# A helical minibinder against an AlpA family phage regulatory protein

The starting design is a helical minibinder of 77 residues that lays its first helix across the target, an AlpA family phage regulatory protein from Enterobacterales. Nothing here has been measured in a lab, so the structures and the effects of all changes are computed.

Target sequence: MNTTDTTDTTNAPSPLDEPLVDMKFITQFTGSTDKWFYKQIQEGKFPKPIKLGRSSRWQKSQVEAWLQARIDESCE

Starting design: SQEEEEEGEAAAEKREDEEEDLSMKLNVMRNRVRAGRGIRSARRKARAIRRIARRRGFPRIVRMARRLLRLIAALLQ

Predicted structure:
């Protein structure tokens, strides 16, 4: 039906180029505990999750950017 | 019993949080180094963290930093 779809001004929406991750992934990747990360969220230091019912999710890029910023801050 | 009072409950909690923060950073850097990313930066930061850990008396963190530095040295060979 699309005789003019040879030029795409926008990419088709994809669910995400970056996957969502859960707390289990974050604790496994960082070696820290869920308790520690929930404390960081409560203190406004770690980004709030996307709530999917009872589940909490984050974009992987959001988590990685936060980790990079924390690592850069500890260079003294 | 005198040692318990030196740290206080609030100071002990902050100390534990600091140790966990350093642990997290070393783990993330190790994962990135294994993926071939930021090896020289990780070496510099691991040395800095090791120095902090020695000063603060975090032997677990000193050991973690040493292991990361050994991995980096092997990768740079």
């Amino acid at each position: 039906m699309n005789t003019t779809d040879t030029t795409d001004t926008t990419n088709a929406p994809s669910p995400l180029d970056e996957p969502l991750v859960d707390m289990k992934f974050i604790t496994q990747f960082t070696g820290s505990t869920d308790k520690w990360f929930y404390k960081q969220i409560q203190e406004g230091k770690f980004p709030k999750p996307i709530k999917l019912g009872r589940s909490s999710r984050w974009q992987k890029s959001q988590v990685e950017a936060w980790l990079q910023a924390r690592i850069d801050e500890s260079c003294e | 019993s005198q040692e318990e009072e030196e740290e206080g409950e609030a100071a002990a909690e902050k100390r534990e949080d600091e140790e966990e923060d350093l642990s997290m950073k070393l783990n993330v850097m190790r994962n990135r180094v294994r993926a071939g990313r930021g090896i020289r930066s990780a070496r510099r930061k691991a040395r800095a963290i090791r120095r902090i850990a020695r000063r603060r008396g975090f032997p677990r963190i000193v050991r973690m930093a040493r292991r990361l530095l050994r991995l980096i040295a092997a990768l740079l060979q």

In the middle of helix 1, binder M24 and V28 rest on a largely hydrophobic patch made of target F29, T30, W36, W66, L67 and I71. Toward the start of the helix, binder E13 forms a salt bridge with target K39, E20 lies against target W36, and D21 pairs with target R70. Binder K25 runs alongside target R70 and I71, and M29 also touches that isoleucine.

Farther along, binder N27, N31 and R32 hydrogen-bond to the target backbone at T30, F29 and E64, respectively, and R32 also bonds to target Q68. From helix 2, binder K45 reaches target I71, D72 and C75. Each mutant is made from the running best and compared with it.

## The middle of helix 1

M24A is predicted to impair binding severely. The binder's methionine reaches among target T30, W36, W66 and L67, where a long, flexible, nonpolar side chain can mould itself to the aromatic rings. With alanine there, the binder has no reliable modelled placement on the target. A lone methyl group probably leaves too much of this hollow empty, and the starting design stays the running best.

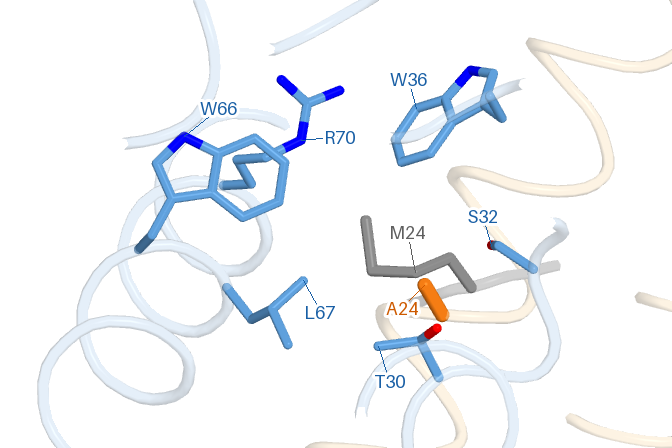
M24A beside target T30, S32, W36, W66, L67 and R70, with the old side chain in gray, the new one in orange and target residues in blue. Throughout, dashed lines are the polar contacts of just the one model drawn; the text goes by what most predictions agree on, which may be fewer bonds.

K25L gives a poorer predicted binder and is set aside. The binder's lysine lies against target R70 and I71, which puts its positive charge near that of the arginine. Leucine removes this pairing of like charges and still touches both residues, while binder M24 gains a contact with target F37. On paper these look like gains, so the contacts do not explain the decline.

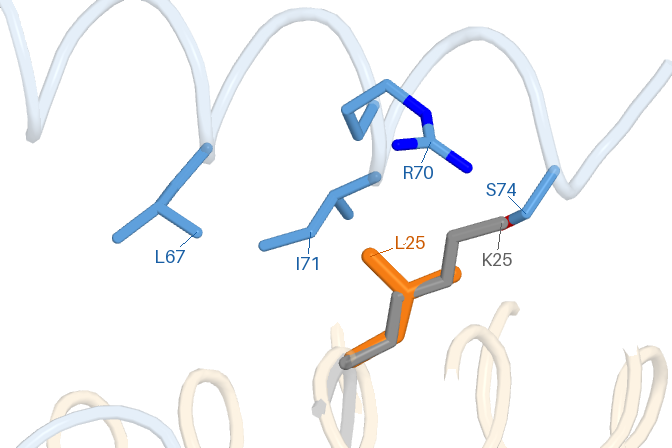
K25L with target L67, R70, I71 and S74.

## Helix 3

R67E leaves predicted binding essentially unchanged and is not carried forward. Binder position 67 lies in helix 3, and neither arginine nor glutamate makes a lasting contact with the target from there. The charge reversal is presumably too far from the interface to matter.

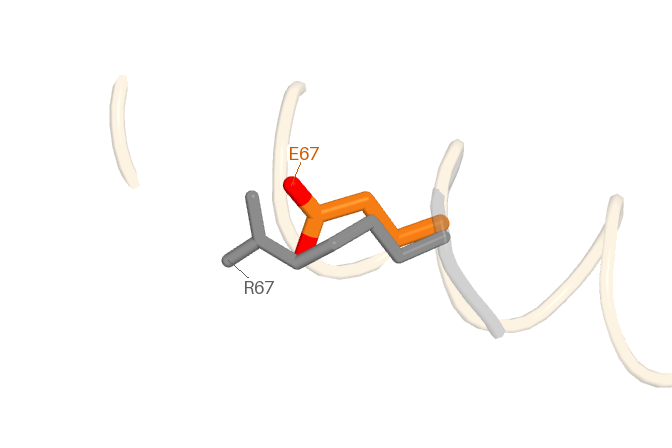
R67E, with no target residue near enough to be drawn.

## Along target W36 and R70

D21E is predicted to improve binding, and this mutant becomes the running best. The binder's aspartate already forms a salt bridge with target R70. Glutamate keeps the bridge and also lies against target W36. Its extra methylene group plausibly lets one side chain do two jobs, covering part of the tryptophan ring while presenting a negative charge to the arginine.

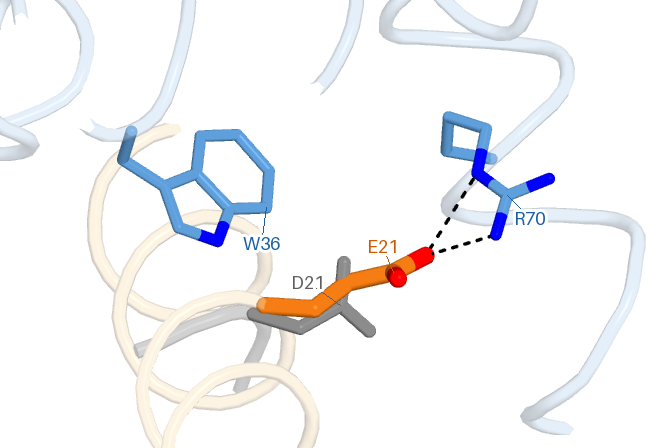
D21E with target W36 and R70.

K25L, now made alongside E21, has no appreciable effect on predicted binding and is not kept. In this background the binder's lysine touches target R70 and I71 and hydrogen-bonds to target S74. Leucine retains the packing but cannot form that bond. Elsewhere, binder M24 picks up target F37 and binder V28 loses target I71. These shifts may roughly cancel, although they do not show why the same change fares differently with aspartate at position 21.

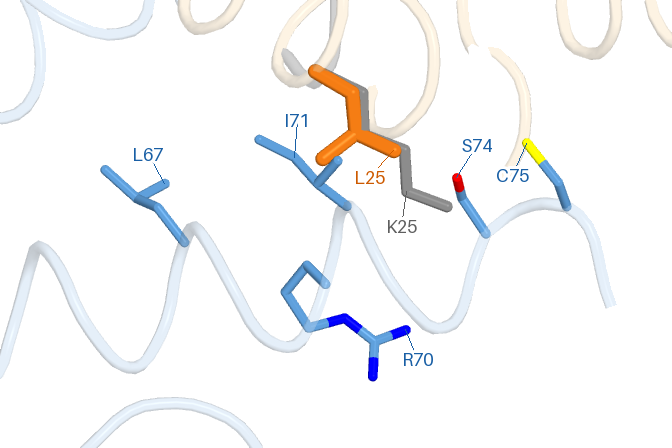
K25L in the E21 background, with target L67, R70, I71, S74 and C75.

With E21F, the design is a poorer predicted binder, so glutamate stays. The binder's new phenylalanine lies against target W36 and R70, both reasonable partners for an aromatic ring, but it cannot form the salt bridge to R70. Packing alone apparently does not make up for the missing charge pair.

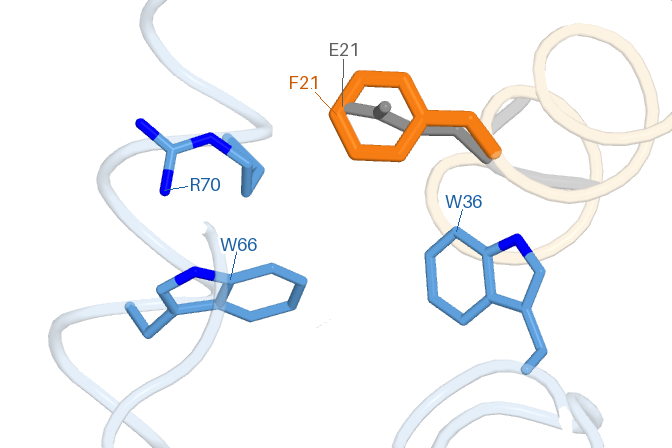
E21F with target W36, W66 and R70.

E21V is predicted to diminish binding sharply and is discarded. Where the binder's glutamate spans target W36 and R70, valine offers a short, uncharged side chain, and the complex no longer settles into a dependable arrangement. Lost charge and lost reach are both likely causes. Valine's branching close to the backbone also makes it less suited to a helix.

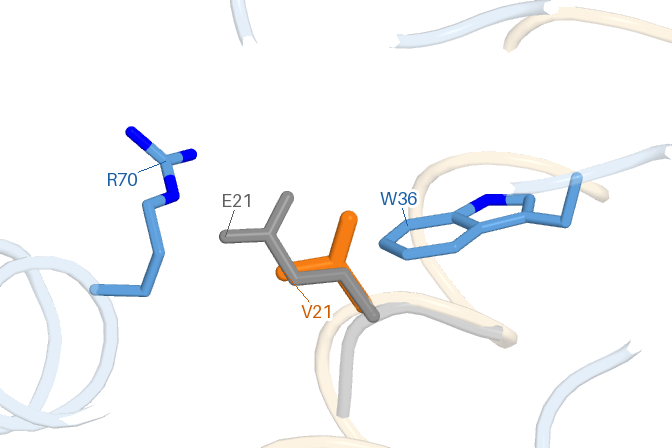
E21V laid onto the earlier design's pose, with target W36 and R70.

## The target backbone at F29

N31D is predicted to impair binding and is not adopted. Near the far end of helix 1, the binder's asparagine hydrogen-bonds to the backbone of target F29. Aspartate only grazes that residue, and binder V28 also loses its hold on target F29 and T30. An amide can donate a hydrogen bond to a backbone carbonyl, whereas a carboxylate cannot and tends to be repelled by it. That difference may loosen this whole stretch of the interface.

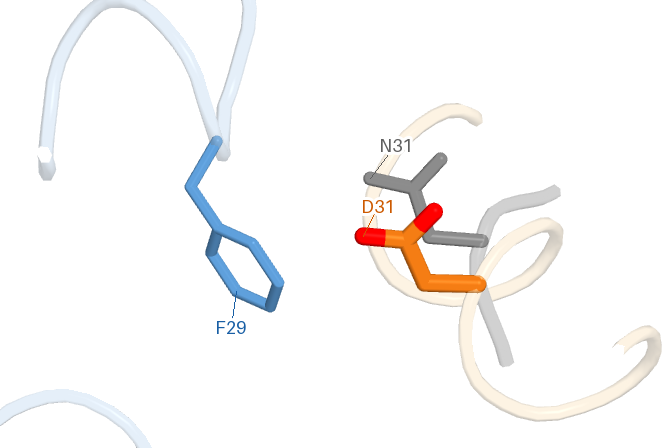
N31D with target F29.

## Helix 2 and the target's C-terminal end

K45A makes a far better predicted binder, and the running best now carries D21E+K45A. The binder's lysine touches target I71 and C75 and forms a salt bridge with target D72. Alanine gives up the bridge and only brushes I71 and C75, while binder I52 comes to rest on target S74.

One reading is that the long lysine holds helix 2 away from the target, and a small side chain lets it settle more favorably. Exposed salt bridges often contribute little, because water competes for both charges. The new I52 contact fits this reading, but it may not account for so large a gain.

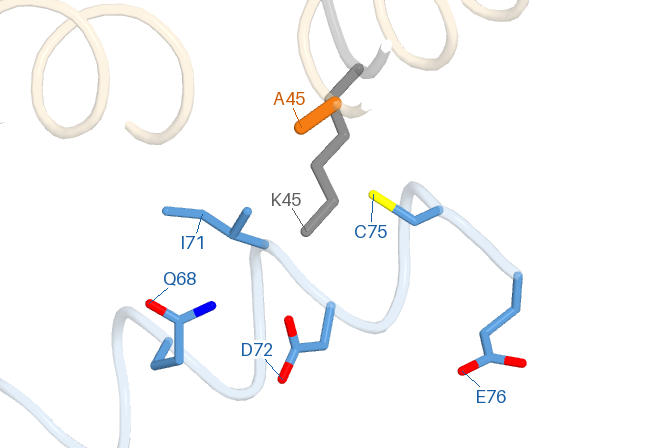
K45A with target Q68, I71, D72, C75 and E76.

## The surface around target W36

E21L is predicted to diminish binding greatly and is dropped. Leucine at this binder position still touches target W36 and R70, but the salt bridge is gone. Binder D17 gains a hydrogen bond to target W36, binder K25 no longer has its charge near target R70, and binder I52 leaves target S74. Leucine is well suited to helices, so the result points to the missing negative charge as the main problem.

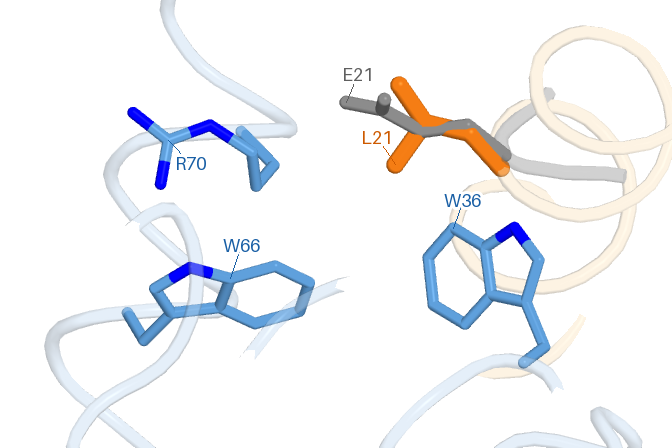
E21L with target W36, W66 and R70.

M24A, applied to the D21E+K45A design, again yields a much poorer predicted binder and is not kept. Without the binder's methionine against target T30, W36, W66 and L67, no trustworthy binding arrangement emerges. The gains at positions 21 and 45 seem to depend on this central anchor being in place.

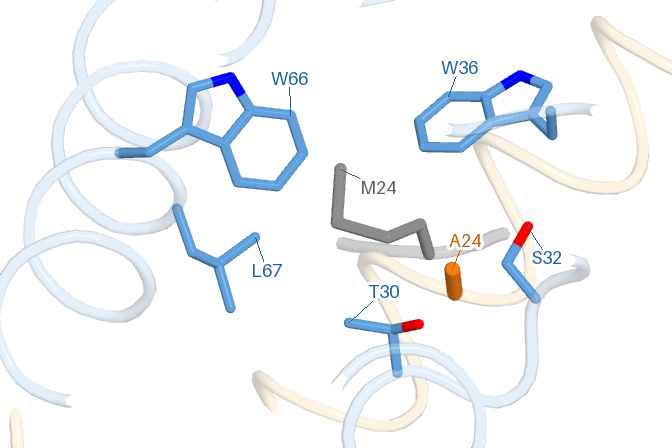
M24A in the D21E+K45A background, with target T30, S32, W36, W66 and L67.

E21Y is predicted to impair binding heavily, leaving the running best as it is. The binder's tyrosine lies against target W36 and R70 and hydrogen-bonds to target R70 and E73, but it lacks glutamate's salt bridge. Binder K25 loses target I71 and its charge moves away from R70, while binder I52 loses target S74. Neutral hydrogen bonds appear to be a poor substitute for the charge pair, and the bulky ring may also nudge the binder out of position.

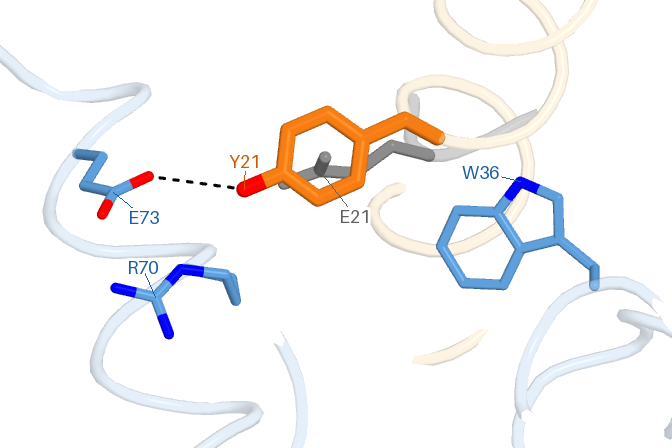
E21Y with target W36, R70 and E73.

## The edge at target F29 and Q68

R32F produces a far poorer predicted binder and is left behind. In the running best, the binder's arginine hydrogen-bonds to target Q68. Phenylalanine trades this bond for packing against target F29, Q68 and I71. Losses then appear well along helix 1: binder E13 stops packing against target K39, E21 loses its salt bridge to target R70, and M24 loses target L67. Fitting this ring may shift the helix at the expense of more valuable contacts.

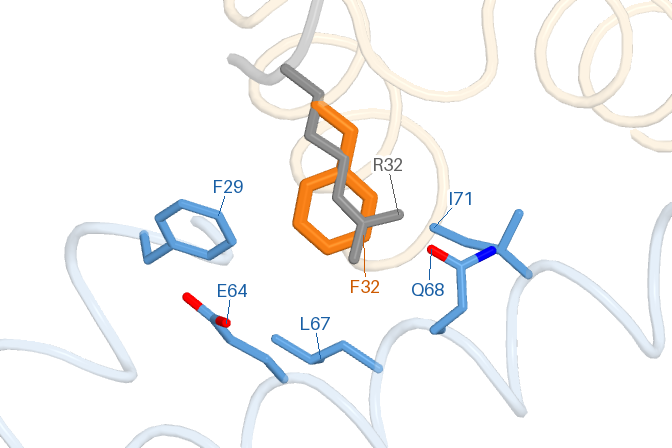
R32F with target F29, E64, L67, Q68 and I71.

R32W is about as good a predicted binder as the running best, and the arginine is retained. Tryptophan also gives up the hydrogen bond to target Q68, and lies across target F29, L67, Q68 and I71. Binder R37 gains a salt bridge to target E64, while binder I52 loses target S74. The helix 1 contacts lost with phenylalanine survive here, which may explain why the larger ring is tolerated. Neither the Q68 bond nor the I52 contact appears indispensable.

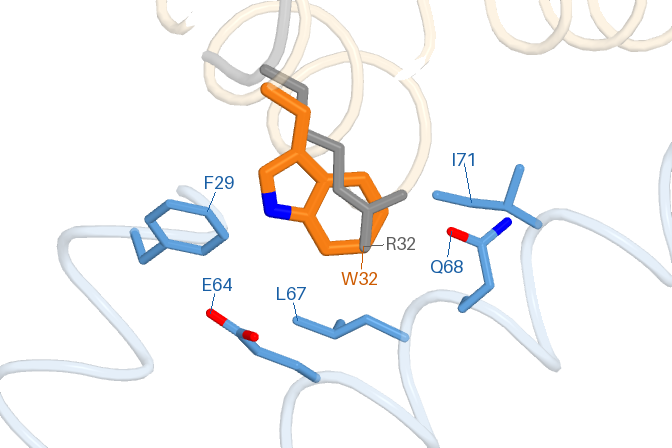
R32W with target F29, E64, L67, Q68 and I71.

## The hydrophobic patch

M24L is predicted to diminish binding markedly, and methionine stays. The binder's leucine still touches target T30, W36 and L67 and adds target F37, but it does not reach target W66. Binder I52 also comes away from target S74. Leucine is similar to methionine in volume but shorter and branched, so this hollow probably selects for shape and reach as well as hydrophobicity.

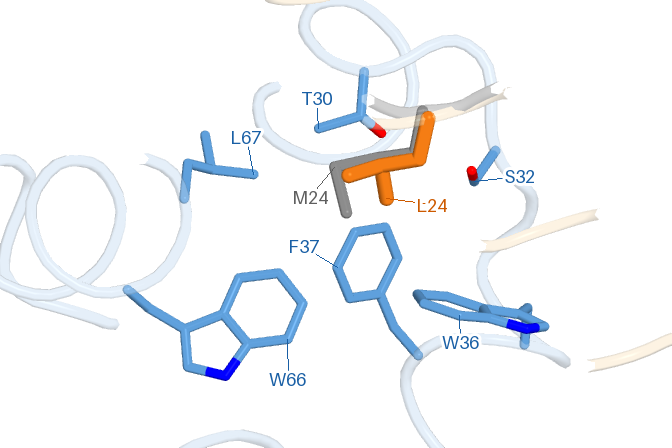
M24L with target T30, S32, W36, F37, W66 and L67.

V28I turns the design into a much poorer predicted binder and is not taken up. The binder's valine nestles among target F29, T30, L67 and I71. Isoleucine is larger by only one carbon, yet the binder's placement becomes uncertain. The likely reason is a fit too snug for extra bulk, though there is no dependable structure in which to confirm a clash.

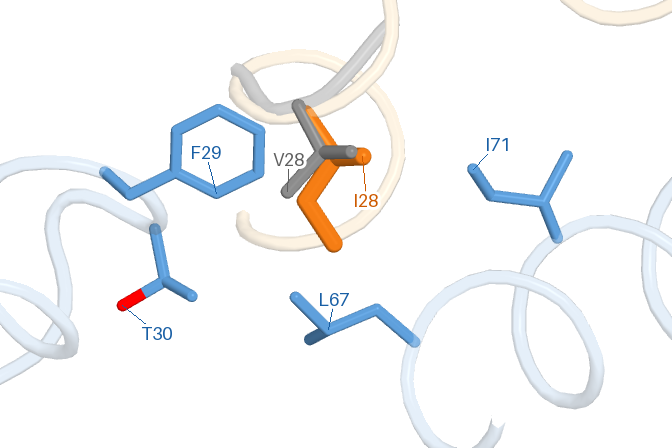
V28I with target F29, T30, L67 and I71.

## Beside target R70 and S74

K25Y is predicted to impair binding drastically and is discarded. In the running best, the binder's lysine lies along target R70 and I71 and hydrogen-bonds to target S74 and the backbone of R70, despite the arginine's like charge. Tyrosine leaves the complex without a convincing modelled arrangement. Its rigid ring may not fit a space that a slender, flexible chain can thread.

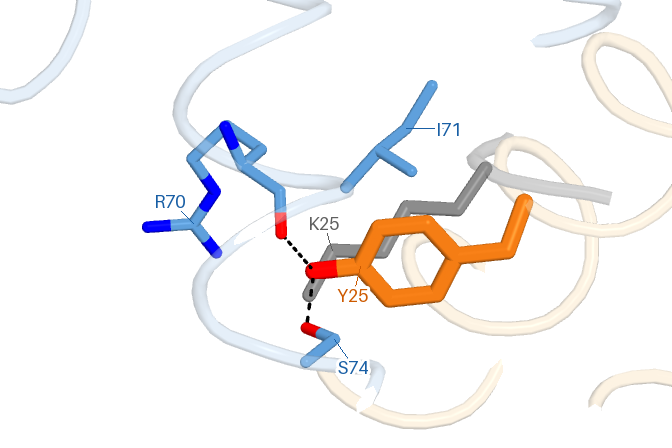
K25Y with target R70, I71 and S74.

K25F is a far poorer predicted binder too, so lysine remains. Phenylalanine cannot make the binder lysine's hydrogen bonds to target R70 and S74, and again no reliable placement is found. Leucine also lacks hydrogen-bonding groups but has milder effects, albeit in earlier backgrounds. This suggests that ring size and rigidity matter beyond the lost bonds.

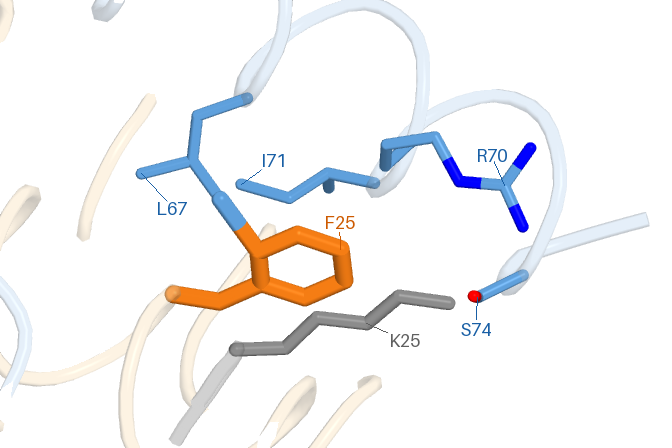
K25F with target L67, R70, I71 and S74.

## The resulting design and what the target favors

The best design overall is D21E+K45A, a far better predicted binder than the starting design, with a confidently modelled interface.

Final design: SQEEEEEGEAAAEKREDEEEELSMKLNVMRNRVRAGRGIRSARRAARAIRRIARRRGFPRIVRMARRLLRLIAALLQ

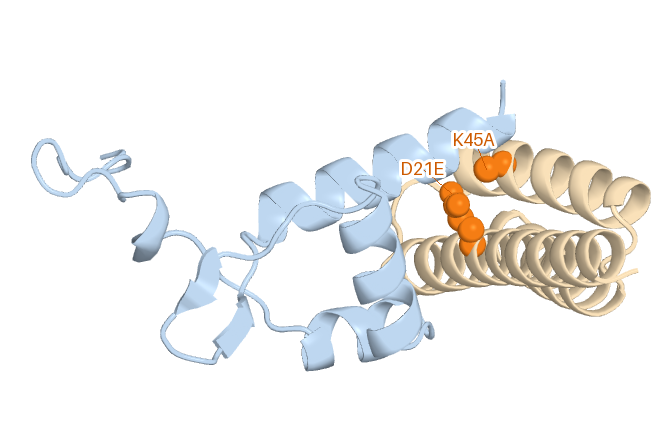
The whole final complex, with the target in pale blue, the binder in pale orange and the changed side chains, E21 and A45, as orange spheres.

The predictions favor a closely fitted hydrophobic center on helix 1. Binder position 24 is best served by methionine, long and unbranched, reaching target W36 and W66, and position 28 by a compact valine among target F29, T30, L67 and I71. Even conservative swaps at these positions are costly.

Around that center, the predictions favor glutamate at binder position 21, which both touches target W36 and pairs with target R70. Lysine at 25 and asparagine at 31 suit the nearby target backbone, and position 32 accepts arginine or tryptophan. On helix 2, a small residue at 45 is preferred, with binder I49 and I52 resting on target S74. Binder E13 and D17 pair with target K39, E20 bonds to target S32 and N27 to the backbone of target T30, though these positions are untested.

The changes to avoid, by these predictions, are an uncharged residue at binder position 21, a shorter or branched one at 24, an aromatic ring at 25, extra bulk at 28, aspartate at 31 and phenylalanine at 32.